# Fitting an antibody to the surface of SdhE

The target, FAD assembly factor SdhE from a gammaproteobacterium, presents a site where methionine, leucine and tyrosine side chains mingle with charged groups and exposed backbone. A binder has to cover the greasy parts while leaving the polar groups with partners or access to water.

Target sequence: MVESVLGSDLPPLGQLRWQCRRGMLELDYILIGFLDQHYPELPVEDKHLFVRMLDFEDQLLLDWVMGNVVPSDTNIRRLVGLMQKELKTT

Starting antibody Fv: VH: QVQLVQSGAEVKKPGASVKVSCKASGYTITNLLMNWVRQAPGQGLEWMGWILVKFGKTNYAQKVQGRVTMTADTSTSTAYMDLRSLRSDDTAVYYCARLVTSSSPNYYDVWGQGTTVTVSS VL: DIVMTQTPLSLSVTPGQPASISCKSSQSLLESGGNTYFYWYLQKPGQPPQLLIYKVSNRYSGVPDRFSGSGSGTDFTLKISRVEAEDVGIYYCMQAEHPPYTFGQGTKVEIK

The two are predicted to dock like this:
């Protein structure tokens, strides 16, 4: 029996919060806001996608979330869409 | 090159409102936070809040919460700060500014020239 | 709110001599990864503030190398190795760790 350990492989929230601090105040606000408001409720596969998304360069992440560049990866595009929805719900 | 150009000086009575404009020239300013900072005569700098221009998200200093509205018009690259119910201690020079610093190649720190608002009875 | 306290509040310096300004925060600004949102600004007479140092020790583009920043936690320092006439103005520290962003009360630097 092989249980999925995908959830148990996720970094602790404290580590993720550290990884969300990119050194750009706009990007930090967006990433930390998403981590605090939406990440806990994500399906495990989307949590892993968010973790992998944090491996990309800061300017690319900012351009994606701001809608200046559309991600070519369909899964990243979907996750970026969720982040953008949060920014629009003022 | 990036510039922030603000509207001209204002003289107001207590209880009035003021709306200061801040026009950006240069492409990328609208994808960043626009901060508003004020400086009373002979005093230090006081942060009032920011707007994430692209989305209209705001964060206001508690001292001005409820009296301030920060907006932006991306089609004209202009940010606005509206301060209501003016008091004499709102007399200050008001700056718009990009305070974000980063190691990325698109890093800029730029301030408007300032807008003097005088509130006197 | 994080209170930023500068010392001294006024500094009179002979040209060519060093100057040092201290800034203490009421709460630690130490963060993992070296991203401490602590800044030094110079406001020259009649001008808006201009950035000197970002994230504690990084010199902003165009800032002379006689300016250096250091510190961590609650204690931060700006040093000017040789003060020149163009360095006259009011120096502010600022934190952007937690809103409200807060400035020190300023240090006026004058030439003797």
């Amino acid at each position: 029996m092989v249980e999925s350990v995908l959830g148990s492989d996720l970094p602790p929230l404290g580590q993720l919060r550290w990884q969300c601090r990119r050194g750009m105040l706009e990007l930090d606000y967006i990433l930390i806001g998403f981590l605090d408001q939406h990440y806990p409720e994500l399906p495990v596969e989307d949590k892993h996608l968010f973790v992998r998304m944090l491996d990309f360069e800061d300017q690319l992440l900012l351009d994606w979330v701001m809608g200046n560049v559309v991600p070519s990866d369909t899964n990243i595009r979907r996750l970026v869409g969720l982040m953008q929805k949060e920014l629009k719900t003022t | 090159q990036v510039q922030l150009v603000q509207s001209g000086a204002e003289v107001k009575k207590p209880g009035a409102s003021v709306k200061v404009s801040c026009k950006a020239s240069g492409y990328t300013i609208t994808n960043l936070l626009m901060n508003w900072v004020r400086q009373a005569p002979g005093q230090g700098l006081e942060w009032m809040g920011w707007i994430l221009v692209k989305f209209g998200k705001t964060n206001y200093a508690q001292k001005v919460q409820g009296r301030v509205t920060m907006t932006a018009d991306t089609s004209t690259s202009t940010a606005y700060m509206d301060l209501r119910s003016l008091r004499s201690d709102d007399t200050a020079v008001y700056y718009c500014a990009r305070l974000v610093t980063s190691s990325s190649p698109n890093y800029y720190d730029v301030w408007g020239q300032g807008t003097t608002v005088t509130v006197s009875s | 709110d994080i209170v930023m306290t500068q010392t001294p509040l006024s500094l009179s310096v002979t040209p060519g001599q060093p100057a040092s300004i201290s800034c203490k925060s009421s709460q630690s600004l130490l963060e993992s990864g070296g991203n401490t949102y602590f800044y030094w600004y110079l406001q020259k007479p009649g001008q808006p503030p201009q950035l000197l140092i970002y994230k504690v020790s990084n010199r902003y583009s165009g800032v002379p190398d006689r300016f250096s920043g250091s510190g961590s936690g609650t204690d931060f320092t700006l040093k000017i190795s040789r003060v020149e006439a163009e360095d006259v103005g009011i120096y502010y520290c600022m934190q952007a760790e937690h809103p409200p962003y807060t400035f020190g009360q300023g240090t006026k630097v004058e030439i003797k």

Every structure here, and every gain, loss or tie, comes from computation rather than measurement. Each step is compared with the reference, the best design so far. Antibody residues are labelled heavy or light, and numbering runs sequentially along each chain.

## Step 1: light E31D

Light E31D, in CDR-L1, gives a binder predicted to be about equivalent. The glutamate forms a salt bridge with target Arg21, whereas the shorter aspartate holds no steady contact. That bridge seems to add little, and the starting design remains the reference.

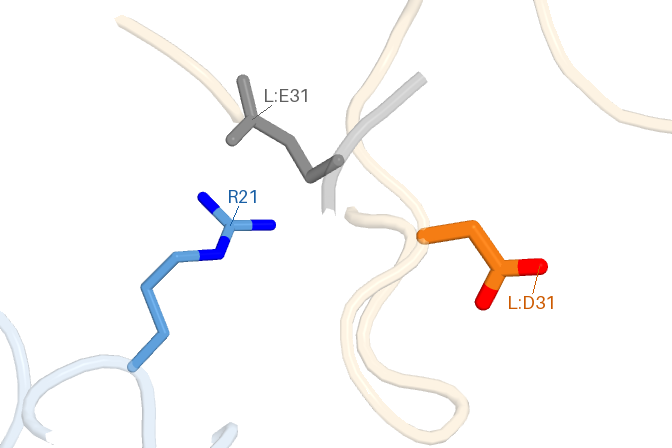
Light E31D beside target Arg21, with the old side chain gray, the new one orange and target residues blue. The close-ups each come from a single predicted structure, whose polar contacts are dashed; the text follows the consensus of the predictions, so the two can differ.

## Step 2: heavy F55M

According to the prediction, heavy F55M binds worse than the reference. The CDR-H2 phenylalanine rests against target Leu87 and Lys88, and a flexible methionine may be a poor substitute for its rigid ring. The variant cannot be placed reliably, so its contacts are unknown. Phenylalanine stays.

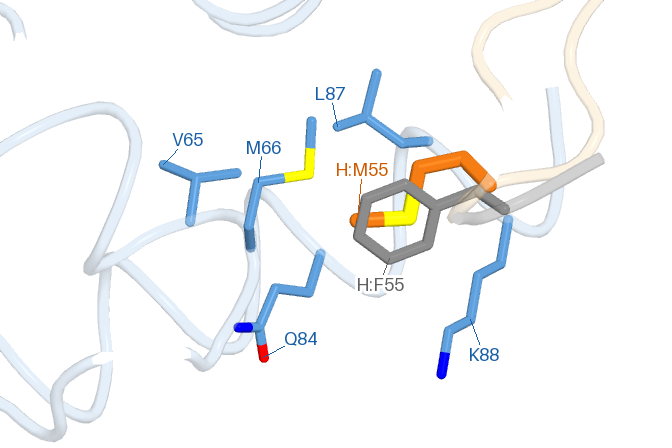
Heavy F55M with target Val65, Met66, Gln84, Leu87 and Lys88.

## Step 3: heavy L32Y

The computed verdict on heavy L32Y, in CDR-H1, is beneficial. Both leucine and tyrosine only graze target Glu26, so the local contacts do not explain the gain. Elsewhere, light Tyr37 acquires a hydrogen bond to the backbone of target Leu25, which may contribute. This variant becomes the reference.

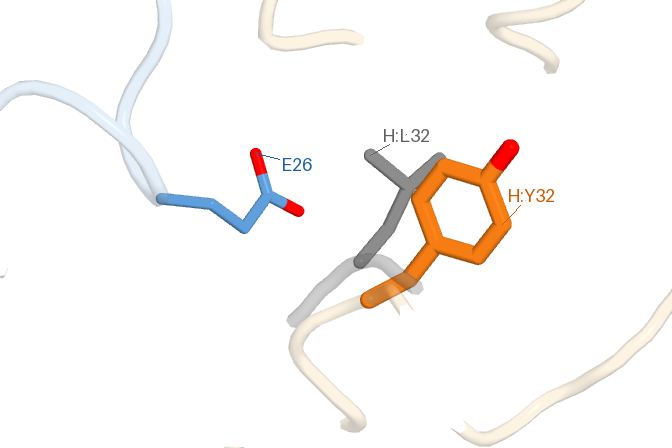
Heavy L32Y beside target Glu26.

## Step 4: heavy L52Y

Heavy L52Y gives a binder predicted to be severely impaired. The CDR-H2 leucine nestles against target Tyr29 and Ile30, while the variant has no dependable pose. A bulky, polar-tipped ring may not fit this space, and leucine is retained.

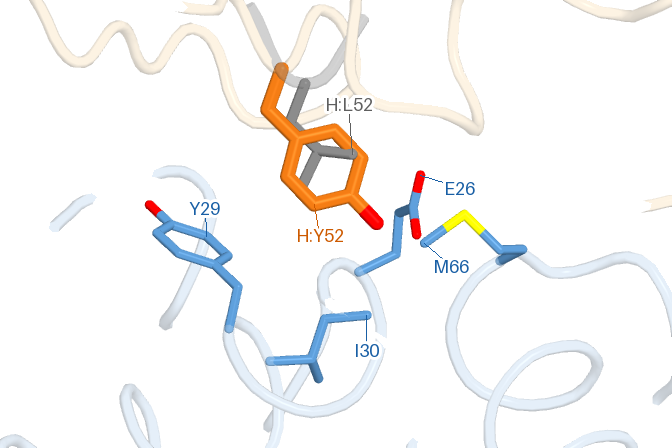
Heavy L52Y with target Glu26, Tyr29, Ile30 and Met66.

## Step 5: heavy T101S

Heavy T101S, in CDR-H3, is predicted to bind better than the reference. Both residues lie against target Met24 and Leu25, but serine trades threonine's hydrogen bond to target Glu26 for one to the Leu25 backbone. Shedding a methyl group plausibly lets the hydroxyl settle there. Meanwhile, light Tyr37 gives up its own bond to that backbone and shifts its packing from target Arg21 to Asp28. The swap is carried forward.

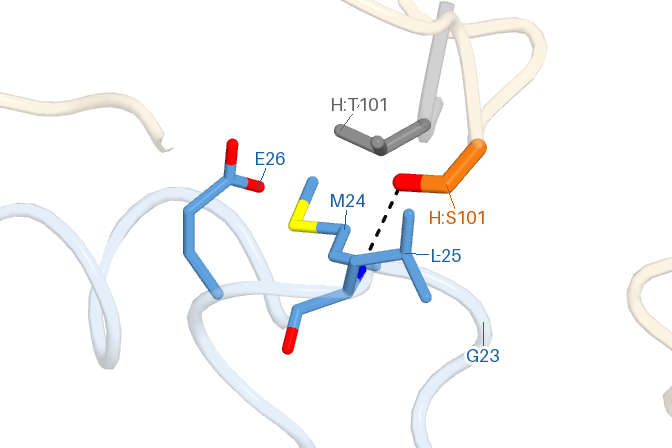
Heavy T101S with target Gly23, Met24, Leu25 and Glu26.

## Step 6: heavy W50I

Heavy W50I, in CDR-H2, is computed to be detrimental. Isoleucine still touches target Tyr29, and heavy Leu33 and Asn59 gain contacts with that tyrosine, but heavy Ser101 loses its packing against target Met24 and Leu25. The broad tryptophan ring may help seat the neighbouring loops, and it stays.

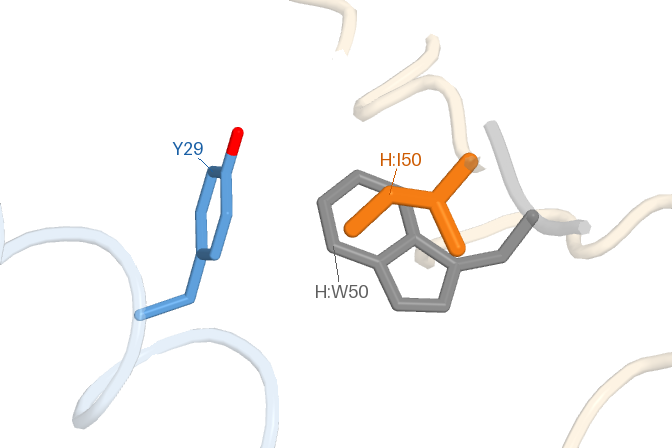
Heavy W50I beside target Tyr29.

## Step 7: heavy L33F/light S32G

Heavy L33F/light S32G yields a predicted improvement. In CDR-H1, heavy Phe33 keeps leucine's contacts with target Leu25 and Glu26, including the hydrogen bond from its own backbone to Glu26, and also reaches target Tyr29. In CDR-L1, light Gly32 loses serine's packing and backbone hydrogen bond with target Trp18 and merely brushes Arg21.

Wider nonpolar coverage by the ring is a plausible explanation, but neither swap is tested alone. Both enter the reference.

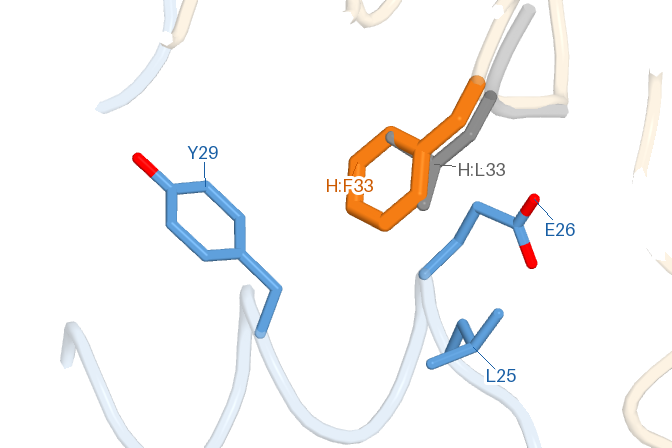
Heavy L33F with target Leu25, Glu26 and Tyr29.

## Step 8: heavy F33K

According to the prediction, heavy F33K binds far worse than the reference. Lysine might seem a natural partner for target Glu26, but the ring it replaces also covers target Leu25 and Tyr29, where burying a charge is probably costly. No trustworthy pose emerges to check this, and the swap is dropped.

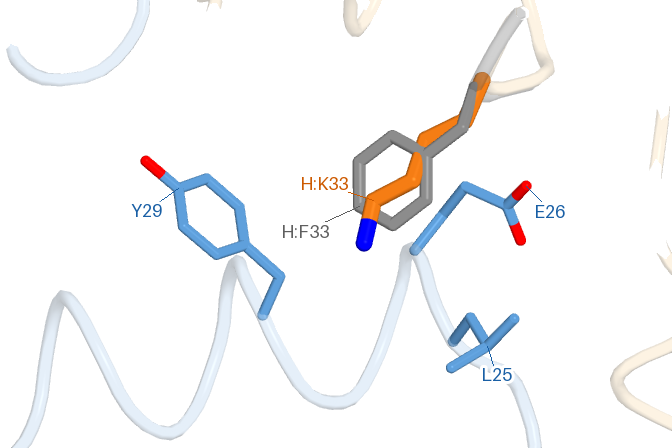
Heavy F33K laid onto the earlier design's pose, with target Leu25, Glu26 and Tyr29.

## Step 9: heavy Y32H

The computed effect of heavy Y32H is negligible. In the current reference, tyrosine leans on target Glu26. Histidine scarcely reaches it, while the backbone of light Glu31 gains a hydrogen bond to target Arg21. Either ring appears acceptable here, and the reference keeps tyrosine.

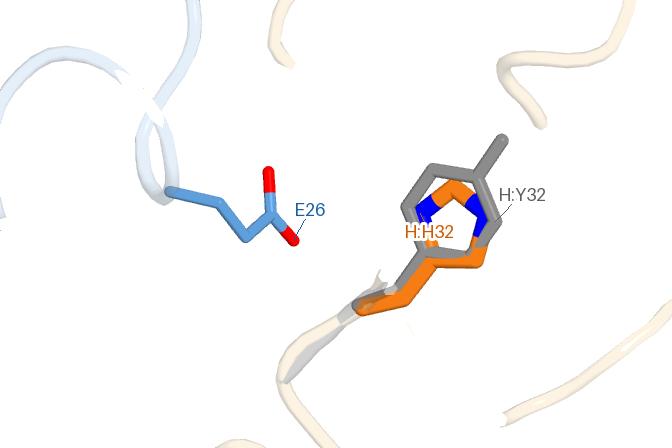
Heavy Y32H beside target Glu26.

## Step 10: light G32Q

Light G32Q gives a binder expected to be roughly equivalent. Glutamine lies against target Trp18 and Arg21 and hydrogen-bonds to both backbones and the arginine side chain. Light Leu30 also meets that arginine. The cost of ordering and desolvating a flexible side chain may cancel these additions, a reminder that extra contacts need not pay. Glycine stays.

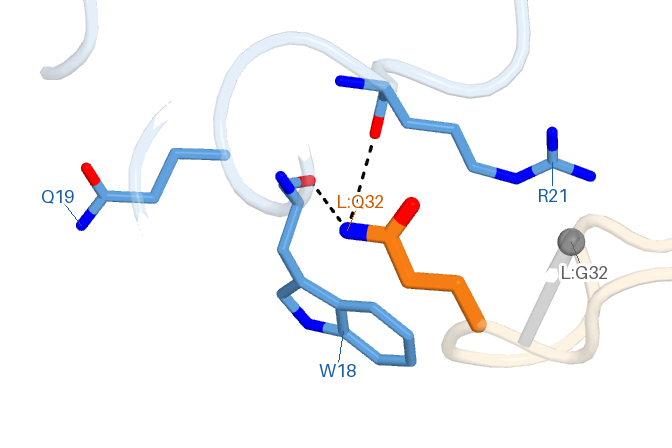
Light G32Q with target Trp18, Gln19 and Arg21, the old binder laid onto the new pose.

## Step 11: heavy S101L/light E97V

Heavy S101L/light E97V is predicted to bind far worse than the reference. Heavy Leu101 touches target Met24 and Glu26 but lacks serine's bond to the Leu25 backbone. In CDR-L3, light Val97 meets target Gly23 and forfeits the salt bridge to Arg21.

The pose shifts, creating hydrogen bonds elsewhere but costing heavy Ser102 and Tyr107 their packing against target Met24. This step alone cannot divide the blame, and neither swap is kept.

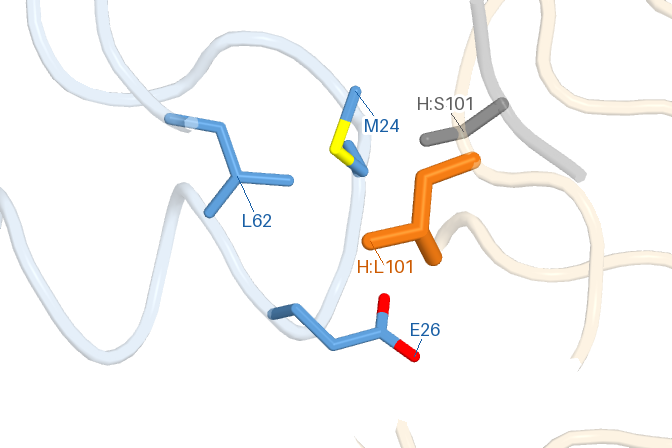
Heavy S101L with target Met24, Glu26 and Leu62, the old binder laid onto the new pose.

## Step 12: heavy S101L

On its own, heavy S101L is computed to be strongly detrimental. Leucine only skims target Gly23, Met24 and Leu25, and has no hydroxyl to offer their backbone. This swap is therefore enough for a large loss without light E97V. The position seems to suit a small polar residue despite its greasy neighbours, and serine remains.

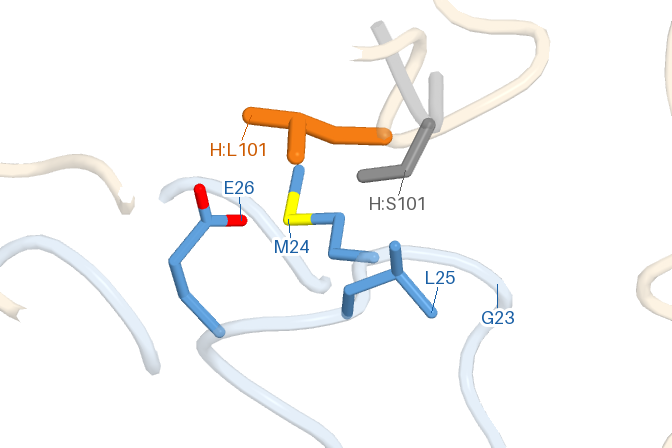
Heavy S101L with target Gly23, Met24, Leu25 and Glu26.

## Step 13: light Y101R

Light Y101R, in CDR-L3, gives a severely impaired binder in the prediction. The tyrosine hardly touches target Leu25 and the variant has no reliable pose, so contacts do not explain the loss. The ring may support the antibody's own loops, or a charge may be unwelcome near that leucine. The reference is unchanged.

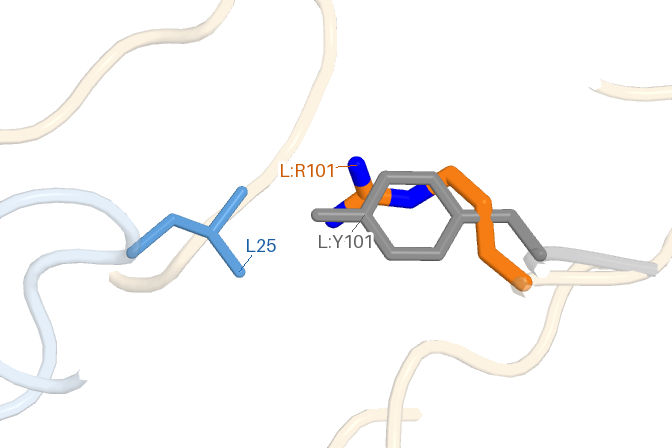
Light Y101R laid onto the earlier design's pose, beside target Leu25.

## Step 14: heavy N31L/S104D

Heavy N31L/S104D is expected to bind worse than the reference. In CDR-H1, heavy Leu31 contacts target Met66 as asparagine does. In CDR-H3, heavy Asp104 exchanges a glancing contact with target Met24 for one with Gln59. These small differences reveal neither the cause nor the swap responsible, and both are set aside.

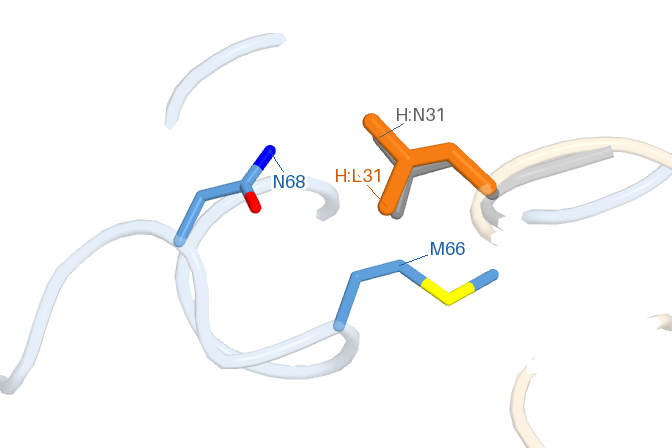
Heavy N31L with target Met66 and Asn68.

## Step 15: heavy F33K/light A96Y

The computed verdict on heavy F33K/light A96Y is strongly detrimental. Heavy Lys33 holds on to target Glu26 but loses Leu25 and Tyr29, while light Tyr96 in CDR-L3 makes fuller contact with target Leu25 than alanine does. The pose moves, and light Tyr37 and Lys55 lose hydrogen bonds to the target backbone. Heavy F33K already fares very poorly alone, and the added tyrosine does not rescue it. Neither is adopted.

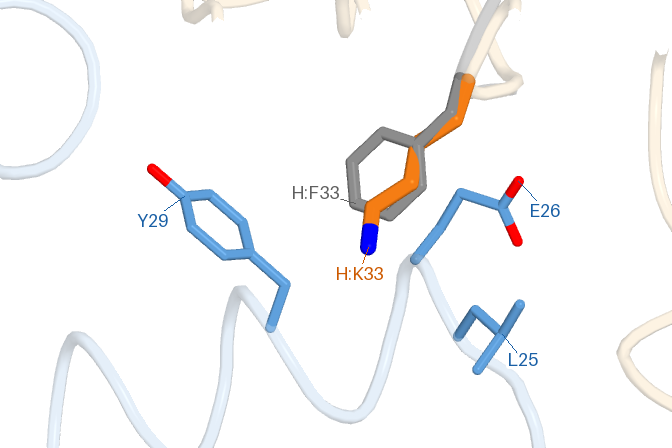
Heavy F33K with target Leu25, Glu26 and Tyr29.

## Step 16: heavy K54H/light E97Y

Heavy K54H/light E97Y gives a binder predicted to be impaired. In CDR-H2, histidine preserves lysine's packing against target Met66 and the hydrogen bond to its backbone. Light Tyr97 replaces the salt bridge to target Arg21 with a hydrogen bond. Lost charge pairing is a reasonable suspect, though the swaps are not separated. The reference stands.

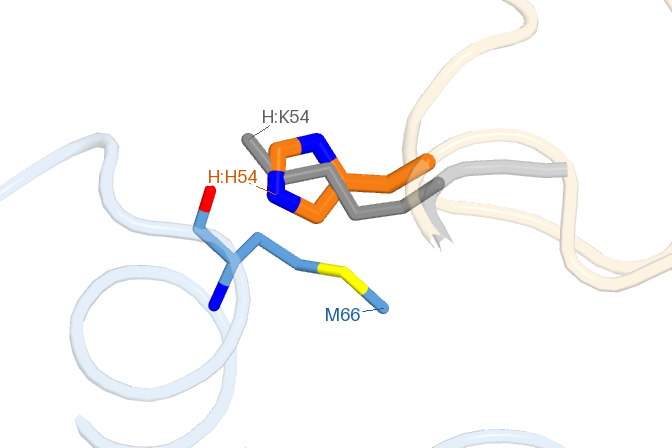
Heavy K54H beside target Met66.

## Step 17: heavy S101R

According to the prediction, heavy S101R binds worse than the reference. Arginine keeps contact with target Met24 and forms a salt bridge with Glu26, but loses both the packing and the hydrogen bond at target Leu25. The bridge may partly offset the bulk, which would explain a milder loss than with leucine. Serine is retained.

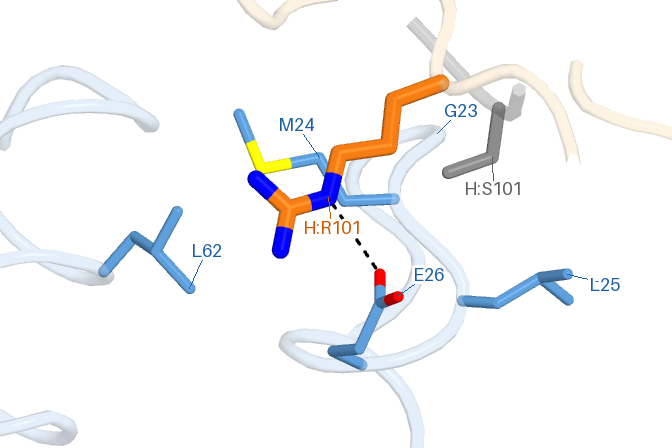
Heavy S101R with target Gly23, Met24, Leu25, Glu26 and Leu62.

## The resulting design

The best design overall comes from step 7 and carries heavy L32Y/L33F/T101S with light S32G. It is predicted to bind far better than the start, and its interface is modelled with confidence.

Final sequence: VH: QVQLVQSGAEVKKPGASVKVSCKASGYTITNYFMNWVRQAPGQGLEWMGWILVKFGKTNYAQKVQGRVTMTADTSTSTAYMDLRSLRSDDTAVYYCARLVSSSSPNYYDVWGQGTTVTVSS VL: DIVMTQTPLSLSVTPGQPASISCKSSQSLLEGGGNTYFYWYLQKPGQPPQLLIYKVSNRYSGVPDRFSGSGSGTDFTLKISRVEAEDVGIYYCMQAEHPPYTFGQGTKVEIK

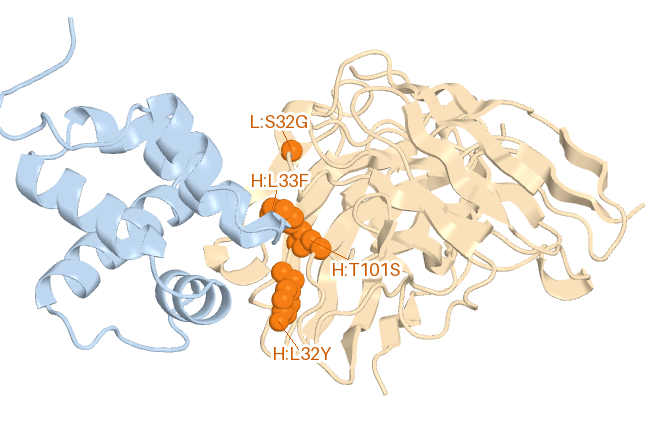
The whole final complex, with the target pale blue, the binder pale orange and side chains that differ from the start as orange spheres.

## What this target wants

The predictions favor a close fit around target Met24, Leu25, Glu26 and Tyr29. At heavy 101, that means a small side chain whose hydroxyl reaches the target backbone, with serine ahead of threonine. The preferred design has a nonpolar ring at heavy 33, tryptophan at heavy 50, a compact leucine at heavy 52 and phenylalanine at heavy 55, near target Met66 and Leu87. Heavy 32 accepts tyrosine or histidine.

Light Tyr37 and Lys55 supply modelled hydrogen bonds to the target backbone, though neither is varied. The predictions support keeping light Tyr101 and, less certainly, light Glu97 opposite target Arg21. Light 31 and 32 appear more forgiving.

The changes to avoid, by these predictions, are bulk at heavy 52 or 101, positive charge at heavy 33 or light 101, and loss of the rings at heavy 50 or 55.